Target, ribosomal silencing factor RsfS from Bacillota: MEDKVQLIVKACEDKIGKDIKIIELEKGRAIADYFIIVTGNTPNQTQAIADEVEKVAMENEIEVFSKEGYRDGNWILVDLGDIILHVFTPEFREYYDLERLWSK

Starting binder, a 119-residue nanobody (VHH): QVQLVESGGGLVQAGGTLKLSCAASGSTFGIRYMAWYRQAPGKQRELVASIFRDVLTNYADSVKGRFTISKDNAENTLYLRMNSLKPEDTAVYYCKALRFSGDSIYEYWGQGTQVTVSS

Modelled complex:
């Protein structure tokens, strides 16, 4: 699990993803074990991050169940099963503020 | 399309309890985020509480410990249980949902329900 998380984080970094946050979710009620949250400065960059993650996942036999919000690019959800990747533009990340509210 | 209908508002004395409901209908598959917002007269609409994928809950500082957000997936209904109500909680309360599709995120709002807390 930690190896899978780090693989996805590296894919985000390779596409210059910023402010990467890993949130471990509580077992038993969660749809996943982890959220990974990353910022791309533009919708094109968020798409590039999501594309690289999908590519790396396929290369490592990690199933991609869905990729939602891709065309808009303001908030992309990539469902990797036990990991959910959130790729935000800065304005959407600040507005929805998942990591700040979760950490408190 | 998604339709959101709030109910459960009303007049209550300070210290009282209310439970708001927001029934979602229509194309509800793909709703990943739901939230309660409120707007008092002369103020901007503010986030009260949110829930992502039925598990990740968030609360405004002003309501932490007093309000509880929850969702019933069988009924497609979002709830806000409001305890220890204060006059400053007086506002129109709105339900918000985000529906995620393969291409886009669609935002939906309810019409609102009035909550009035008398001292």
């Amino acid at each position: 699990m930690e190896d899978k998380v780090q693989l996805i984080v590296k894919a985000c970094e390779d596409k210059i993803g910023k402010d990467i946050k890993i949130i471990e979710l509580e077992k038993g009620r969660a749809i996943a074990d982890y959220f990974i949250i990353v910022t791309g400065n533009t919708p094109n960059q968020t798409q590039a991050i999501a594309d690289e993650v999908e590519k790396v996942a396929m290369e490592n036999e990690i199933e991609v169940f869905s990729k939602e919000g891709y065309r808009d690019g303001n908030w992309i959800l990539v469902d990797l099963g036990d990991i959910i990747l959130h790729v935000f533009t800065p304005e959407f990340r600040e507005y929805y503020d998942l990591e700040r509210l979760w950490s408190k | 399309q998604v339709q959101l209908v709030e109910s459960g508002g009303g007049l209550v004395q300070a210290g009282g309890t209310l439970k708001l409901s927001c029934a979602a209908s229509g194309s509800t598959f793909g709703i990943r985020y739901m939230a309660w917002y409120r707007q008092a007269p002369g103020k901007q609409r503010e986030l009260v509480a949110s829930i992502f994928r039925d598990v990740l809950t968030n609360y405004a500082d002003s309501v932490k410990g007093r309000f509880t957000i929850s969702k019933d997936n069988a009924e497609n209904t979002l709830y806000l249980r409001m305890n220890s109500l204060k006059p400053e909680d007086t506002a129109v309360y709105y339900c918000k949902a985000l529906r995620f599709s393969g291409d886009s995120i669609y935002e939906y709002w309810g019409q609102g329900t009035q909550v009035t807390v008398s001292s």

The site on RsfS is a sheet face (F35, W75, L77, H86), bordered by the stretch from E68 to D72 on one side and the segment from Y95 to W102 on the other. The nanobody starts with Y33, F52, L98 and F100 against the target's hydrophobic side chains, R32 paired with target E68, and its CDR3 backbone running alongside target G69 to D72. Numbering is sequential along each chain, not Kabat or IMGT.

All structures and binding effects here come from computation, not experiment. Each variant is compared with its parent, the best design up to that point.

## Variant 1: F52G

F52G is predicted to be strongly deleterious. In the parent, this CDR2 ring rests against target F35, W75, L77 and H86. Glycine leaves nothing to cover that largely hydrophobic surface, which is probably why the complex can no longer be modelled with confidence.

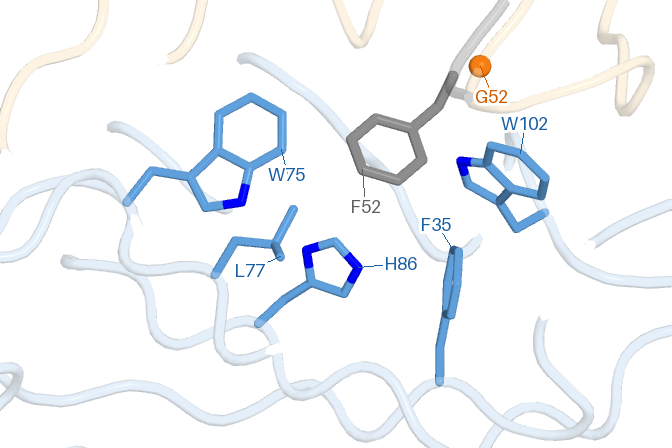
F52G near target F35, W75, L77, H86 and W102, with the old side chain gray, the new one orange and target residues blue. These views use one predicted model apiece and draw its polar contacts as dashes; a bond that most other predictions lack is treated as absent in the text.

## Variant 2: F100K

In CDR3, F100K also has a strongly deleterious predicted effect. The phenylalanine lies against target E68, W75 and L77, whereas the lysine variant has no reliable placement. Lysine could in principle pair with E68, but covering W75 and L77 seems to matter more.

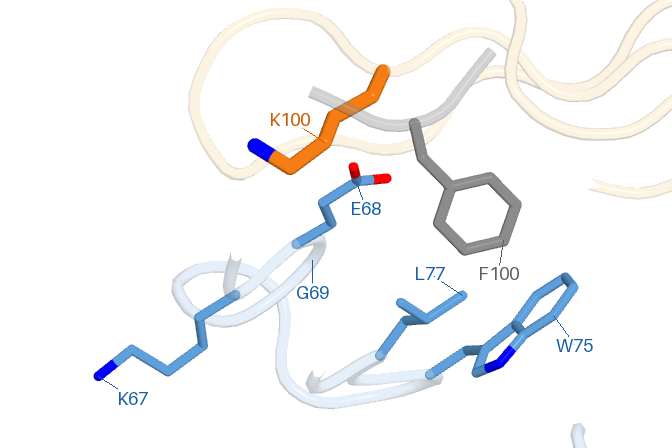
F100K with target K67, E68, G69, W75 and L77.

## Variant 3: S104T

S104T is predicted to be neutral. The CDR3 serine only grazes target G69 and D72. Threonine adds a methyl group and makes fuller contact with D72, apparently too little to matter.

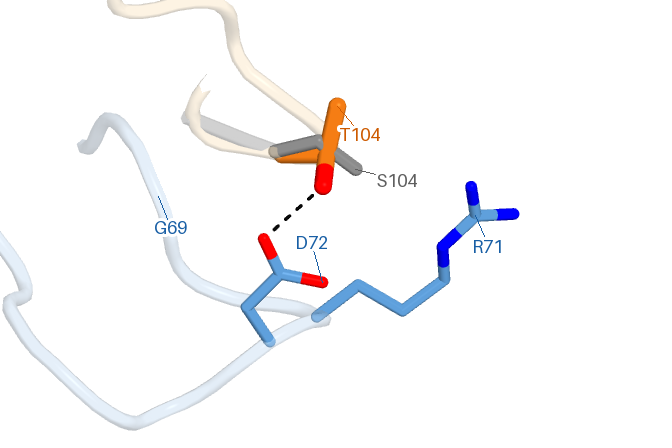
S104T beside target G69, R71 and D72.

## Variant 4: D103N

The prediction for D103N is neutral. Both residues lean on target R71 and form backbone hydrogen bonds with R71 and D72. Those bonds need no particular side chain, so the negative charge looks dispensable despite the nearby arginine.

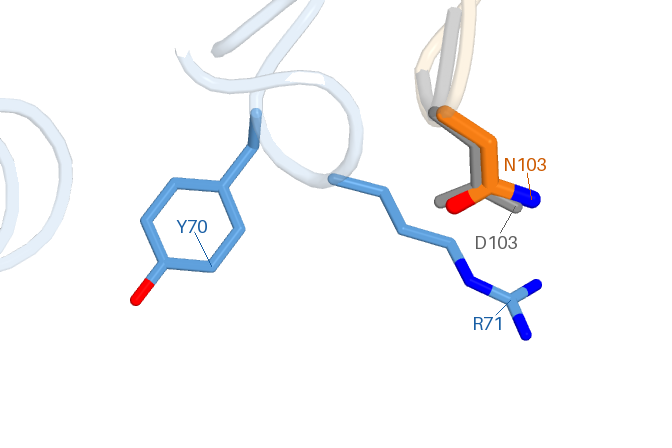
D103N next to target Y70 and R71.

## Variant 5: Y33K

Y33K, in CDR1, is predicted to be highly deleterious. The tyrosine sits against target Y96, and with lysine no dependable binding mode emerges. A flexible, charged chain is presumably a poor substitute for a ring on this aromatic surface.

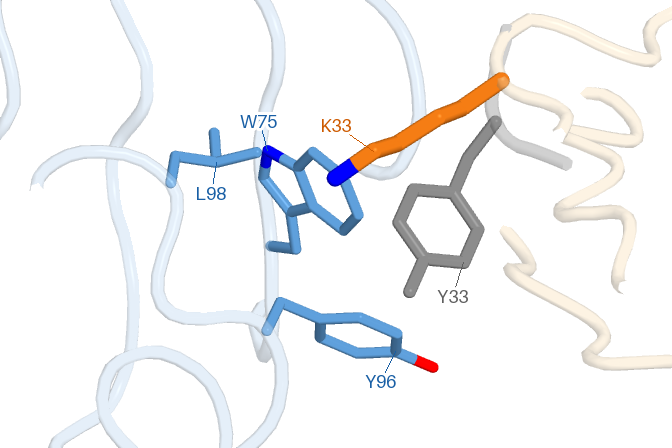
Y33K with target W75, Y96 and L98.

## Variant 6: F52W

F52W comes out as deleterious in the prediction. Tryptophan touches the same target F35, W75, L77 and H86. Binder N58 and K96 gain some packing, but binder I105 loses its backbone hydrogen bond to target D72. The larger ring may shift the nanobody; together with F52G, this suggests that phenylalanine is about the right size.

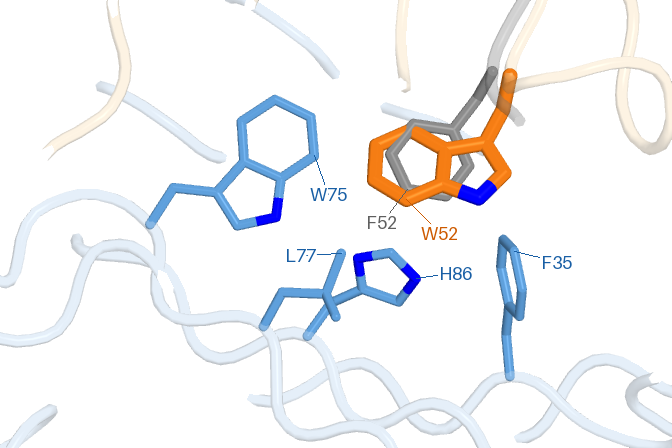
F52W against target F35, W75, L77 and H86.

## Variant 7: I105W

I105W is predicted to be neutral. The CDR3 isoleucine contacts target W75 and bonds to D72 through its backbone. Tryptophan gives up W75, lies against target D72 and F92, and also hydrogen-bonds to D72. It looks like an even trade, so the starting design remains the parent.

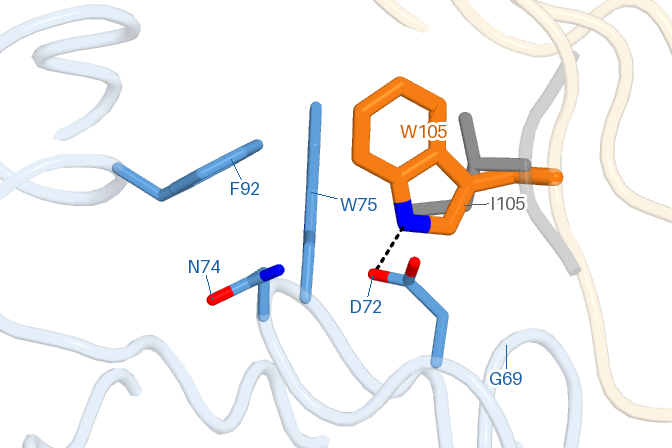
I105W among target G69, D72, N74, W75 and F92.

## Variant 8: R32K

R32K is predicted to be beneficial and becomes the new parent. Like arginine, the CDR1 lysine forms a salt bridge with target E68 and touches L77, so its own contacts don't explain the gain.

Elsewhere, binder Y37 packs against target Y95, binder L56 reaches target L98, and binder N58 swaps contact with target L101 for a hydrogen bond to the D97 backbone. Meanwhile, CDR3 loses some backbone bonding to target G69 and D72.

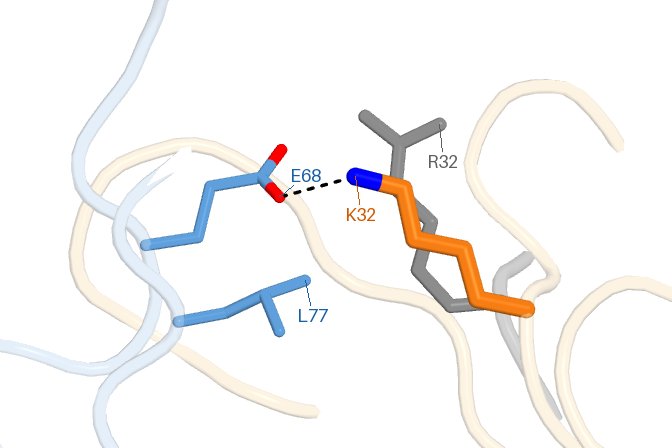
R32K with target E68 and L77.

## Variant 9: G102D

On the K32 parent, the predicted effect of G102D is neutral. The CDR3 glycine has a backbone hydrogen bond with target G69, while aspartate only skims K67 to Y70. Binder S101 and D103 regain backbone bonds to target G69 and D72, which may compensate.

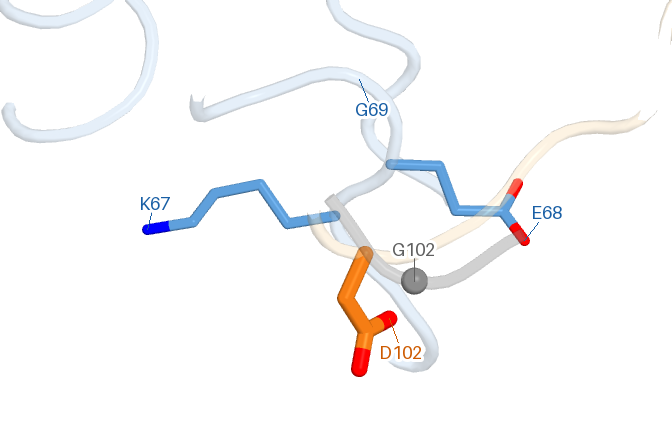
G102D beside target K67, E68 and G69.

## Variant 10: S104N

S104N is likewise predicted to be neutral. Asparagine, like serine, makes only glancing contact with target G69 and D72. Binder S101 and D103 again recover their backbone bonds without a net gain, so these bonds seem to come and go easily.

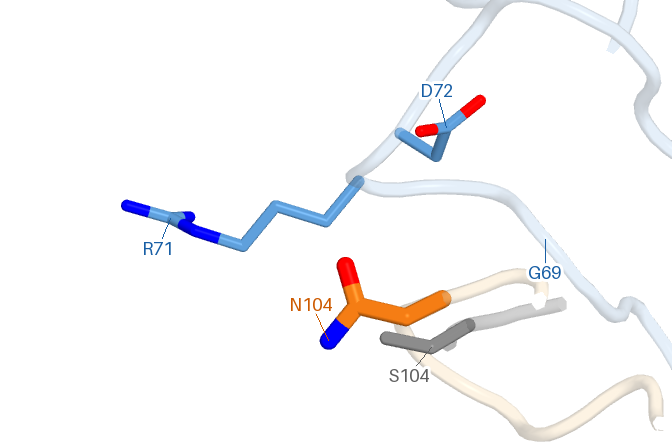
S104N near target G69, R71 and D72.

## Variant 11: L98I

For L98I in CDR3, the prediction is deleterious. Both isomers contact target W75 and Y96. However, although binder Y33 gains W75, binder F52 loses target L98 and binder D103 loses a backbone bond with target Y70. Branching closer to the backbone may disturb a snug fit, even with hydrophobicity unchanged.

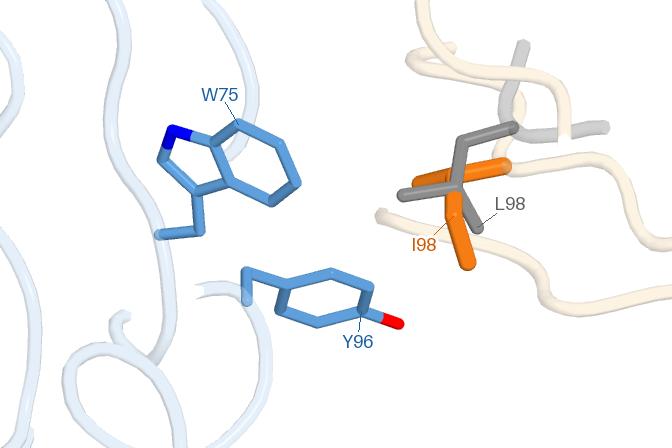
Binder L98I against target W75 and Y96.

## Variant 12: N58V

N58V is expected to be neutral. The CDR2 asparagine hydrogen-bonds to the backbone of target D97 and touches target R100. Valine keeps only the R100 contact, while binder D103 regains a backbone bond with target D72. The asparagine's hydrogen bond appears to be expendable.

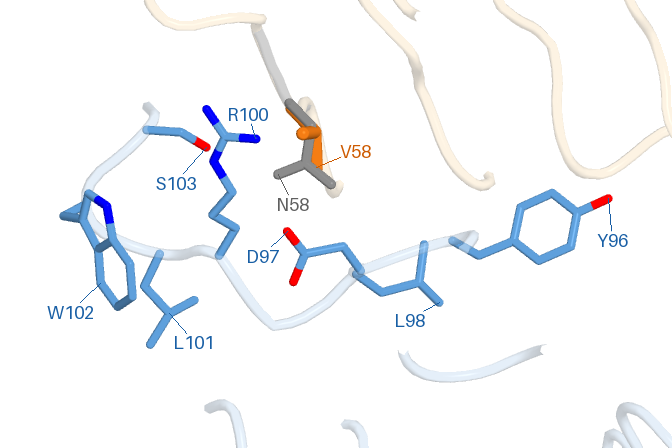
N58V with target Y96, D97, L98, R100, L101, W102 and S103.

## Variant 13: R53H+L98Y

Together, R53H+L98Y are predicted to be strongly deleterious. In the parent, R53 of CDR2 contacts target I31, and binder L98 contacts target W75 and Y96. The double mutant cannot be confidently placed. Crowding by tyrosine would fit the sensitivity seen with L98I, but neither mutation is tested alone.

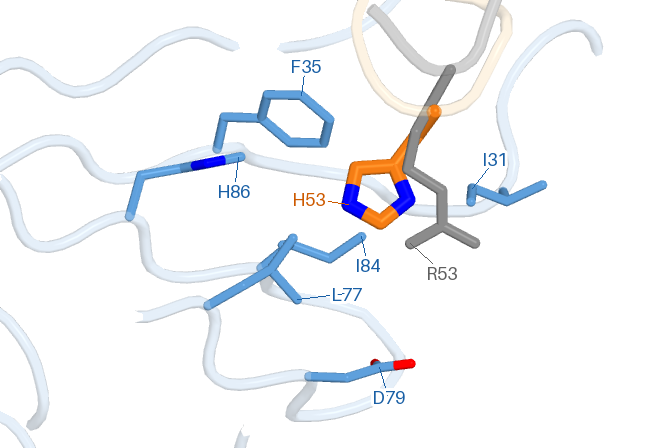
R53H near target I31, F35, L77, D79, I84 and H86.

## Variant 14: N58G

N58G is predicted to be beneficial and joins K32 in the parent. Glycine gives up the asparagine's contacts with target D97 and R100 and only brushes target L101 and W102. Around it, binder L47 gains target L101, F52 gains target W102 and L56 gains target L25, while F52 and L56 both leave target L98.

Since valine is neutral here, losing the hydrogen bond is unlikely to be the reason. More plausibly, glycine's small size or flexibility lets CDR2 settle against the target.

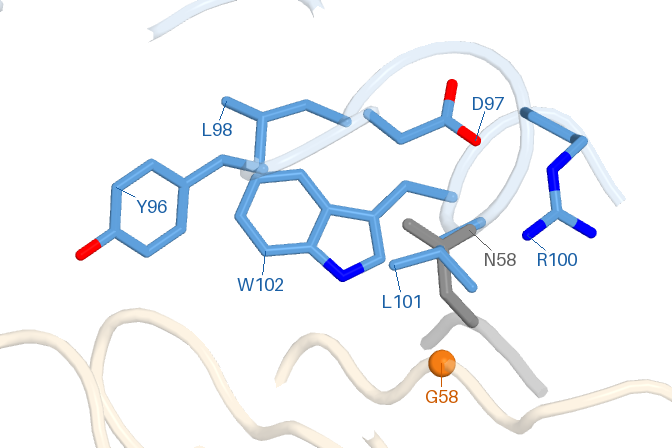
N58G facing target Y96, D97, L98, R100, L101 and W102.

## Variant 15: D103G+S104Y

The pair D103G+S104Y is neutral in the prediction. Glycine keeps the backbone bonds with target R71 and D72 but loses side-chain contact with R71. Tyrosine replaces the hydrogen bond that serine now makes to D72 with packing against R71 and D72, perhaps covering what the aspartate vacates.

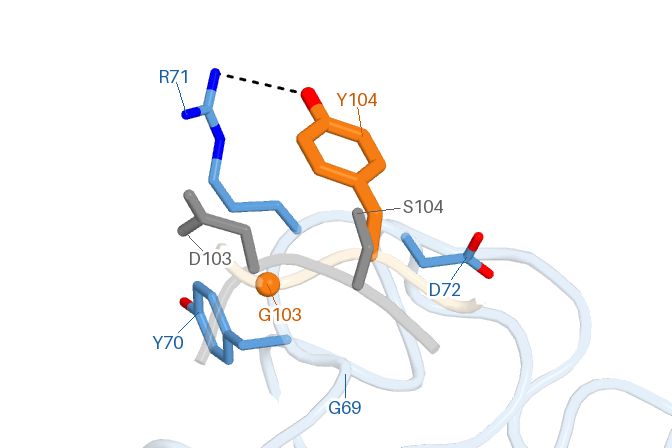
D103G+S104Y alongside target G69, Y70, R71 and D72.

## Variant 16: L56P+G102T

L56P+G102T is predicted to be strongly beneficial, and both mutations are carried forward. In CDR2, leucine contacts target L25, F35 and W102, whereas proline only skims target L101 and W102. In CDR3, the glycine makes just faint contact with target K67 to Y70 in this parent, while threonine forms backbone hydrogen bonds with G69 and Y70.

CDR1 also engages more: binder K32 gains target L77, and Y33 gains target W75 and L98. Binder L47 and F52 lose target L101 and W102, respectively. Both mutations restrict backbone freedom and might hold the loops in a suitable shape, but this variant cannot separate their contributions.

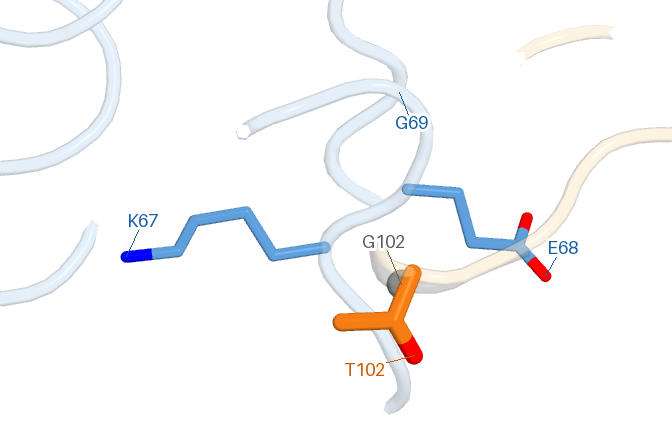
G102T beside target K67, E68 and G69.

## Variant 17: S104Y

Added alone to the new parent, S104Y is predicted to be neutral. Tyrosine again exchanges serine's hydrogen bond with target D72 for packing against R71 and D72. With threonine and asparagine also tolerated, this position seems to contribute little through its side chain.

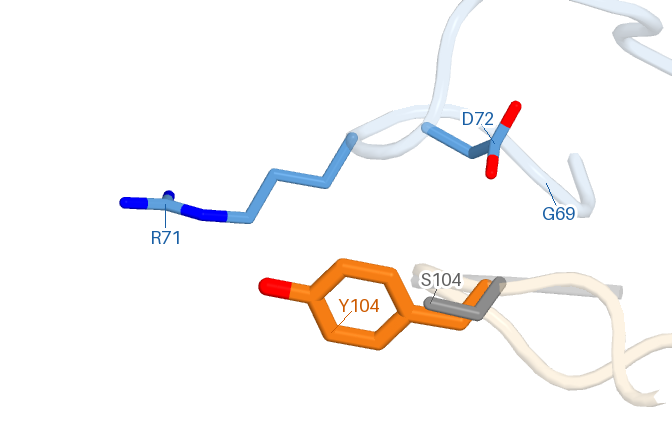
S104Y with target G69, R71 and D72.

## Variant 18: P56L+D103G

The predicted effect of P56L+D103G is deleterious. Leucine recovers target L25, F35 and W102, and glycine keeps its backbone bonds but loses packing against target R71. Binder L47 and F52 regain their earlier contacts, while the CDR1 gains of variant 16 disappear.

Because D103G is tolerated in variant 15, losing the proline is the likelier cause, though it is not isolated. A residue with more contacts of its own need not make a better interface.

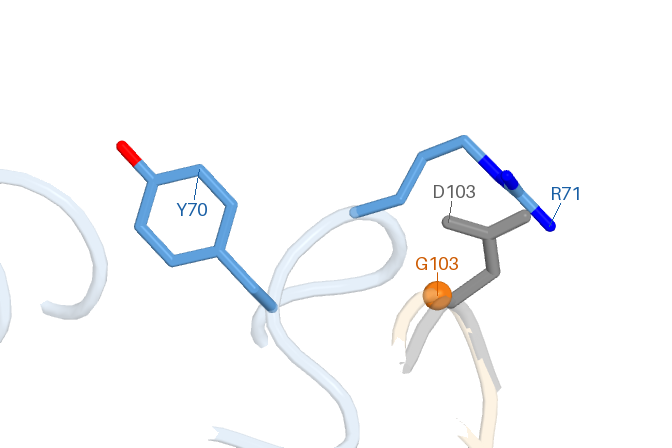
D103G next to target Y70 and R71.

## Variant 19: K32R

The reversion K32R is predicted to be neutral, so lysine stays. Both residues form the salt bridge with target E68 and touch L77. Lysine's earlier advantage therefore seems to depend on the rest of the design.

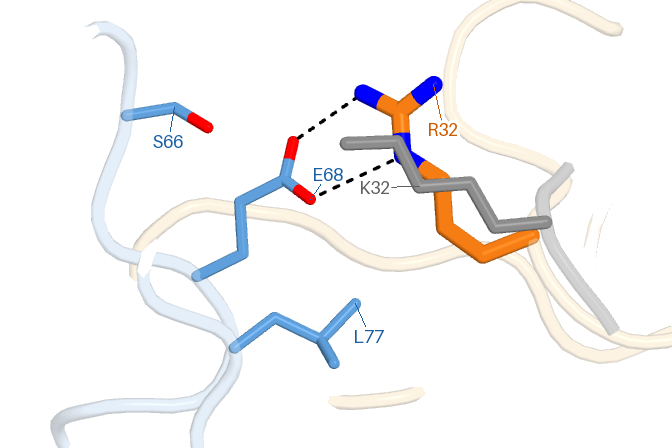
K32R with target S66, E68 and L77.

## The final design

The best design is variant 16, carrying R32K+L56P+N58G+G102T. It is predicted to bind far better than the start, with a confidently modelled interface.

Final sequence: QVQLVESGGGLVQAGGTLKLSCAASGSTFGIKYMAWYRQAPGKQRELVASIFRDVPTGYADSVKGRFTISKDNAENTLYLRMNSLKPEDTAVYYCKALRFSTDSIYEYWGQGTQVTVSS

Several unmutated binder residues also take part in this model. V55 contacts target L25 and W102, and T57 contacts target L98 and W102 while pairing with the backbone of target L101. Y59 touches that leucine and bonds through its backbone to target R100, which also forms a salt bridge with framework D61.

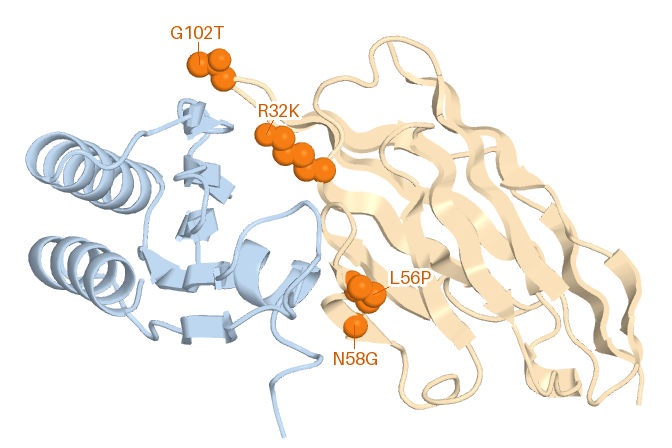
The final complex, with the target pale blue, the binder pale orange and side chains that differ from the start as orange spheres.

## What this target wants

The predictions favor a closely fitted hydrophobic core over target F35, W75, L77 and Y96, made of binder Y33, F52, L98 and F100. Keep rings at 33 and 100, phenylalanine at 52 and leucine at 98. Avoid lysine at 33 or 100, glycine or tryptophan at 52, isoleucine at 98, and the R53H+L98Y combination.

Beside the core, the favored designs keep a positive residue at binder position 32 opposite target E68, with lysine and arginine comparable in the final context. In CDR2, the predictions favor glycine at 58 and, together with threonine at 102 in CDR3, proline at 56, probably for the loop shapes they allow.

Along target G69 to D72, the modelled interface relies mostly on backbone pairing. Binder positions 103 to 105 tolerate varied side chains, but none of those tried brings a predicted gain.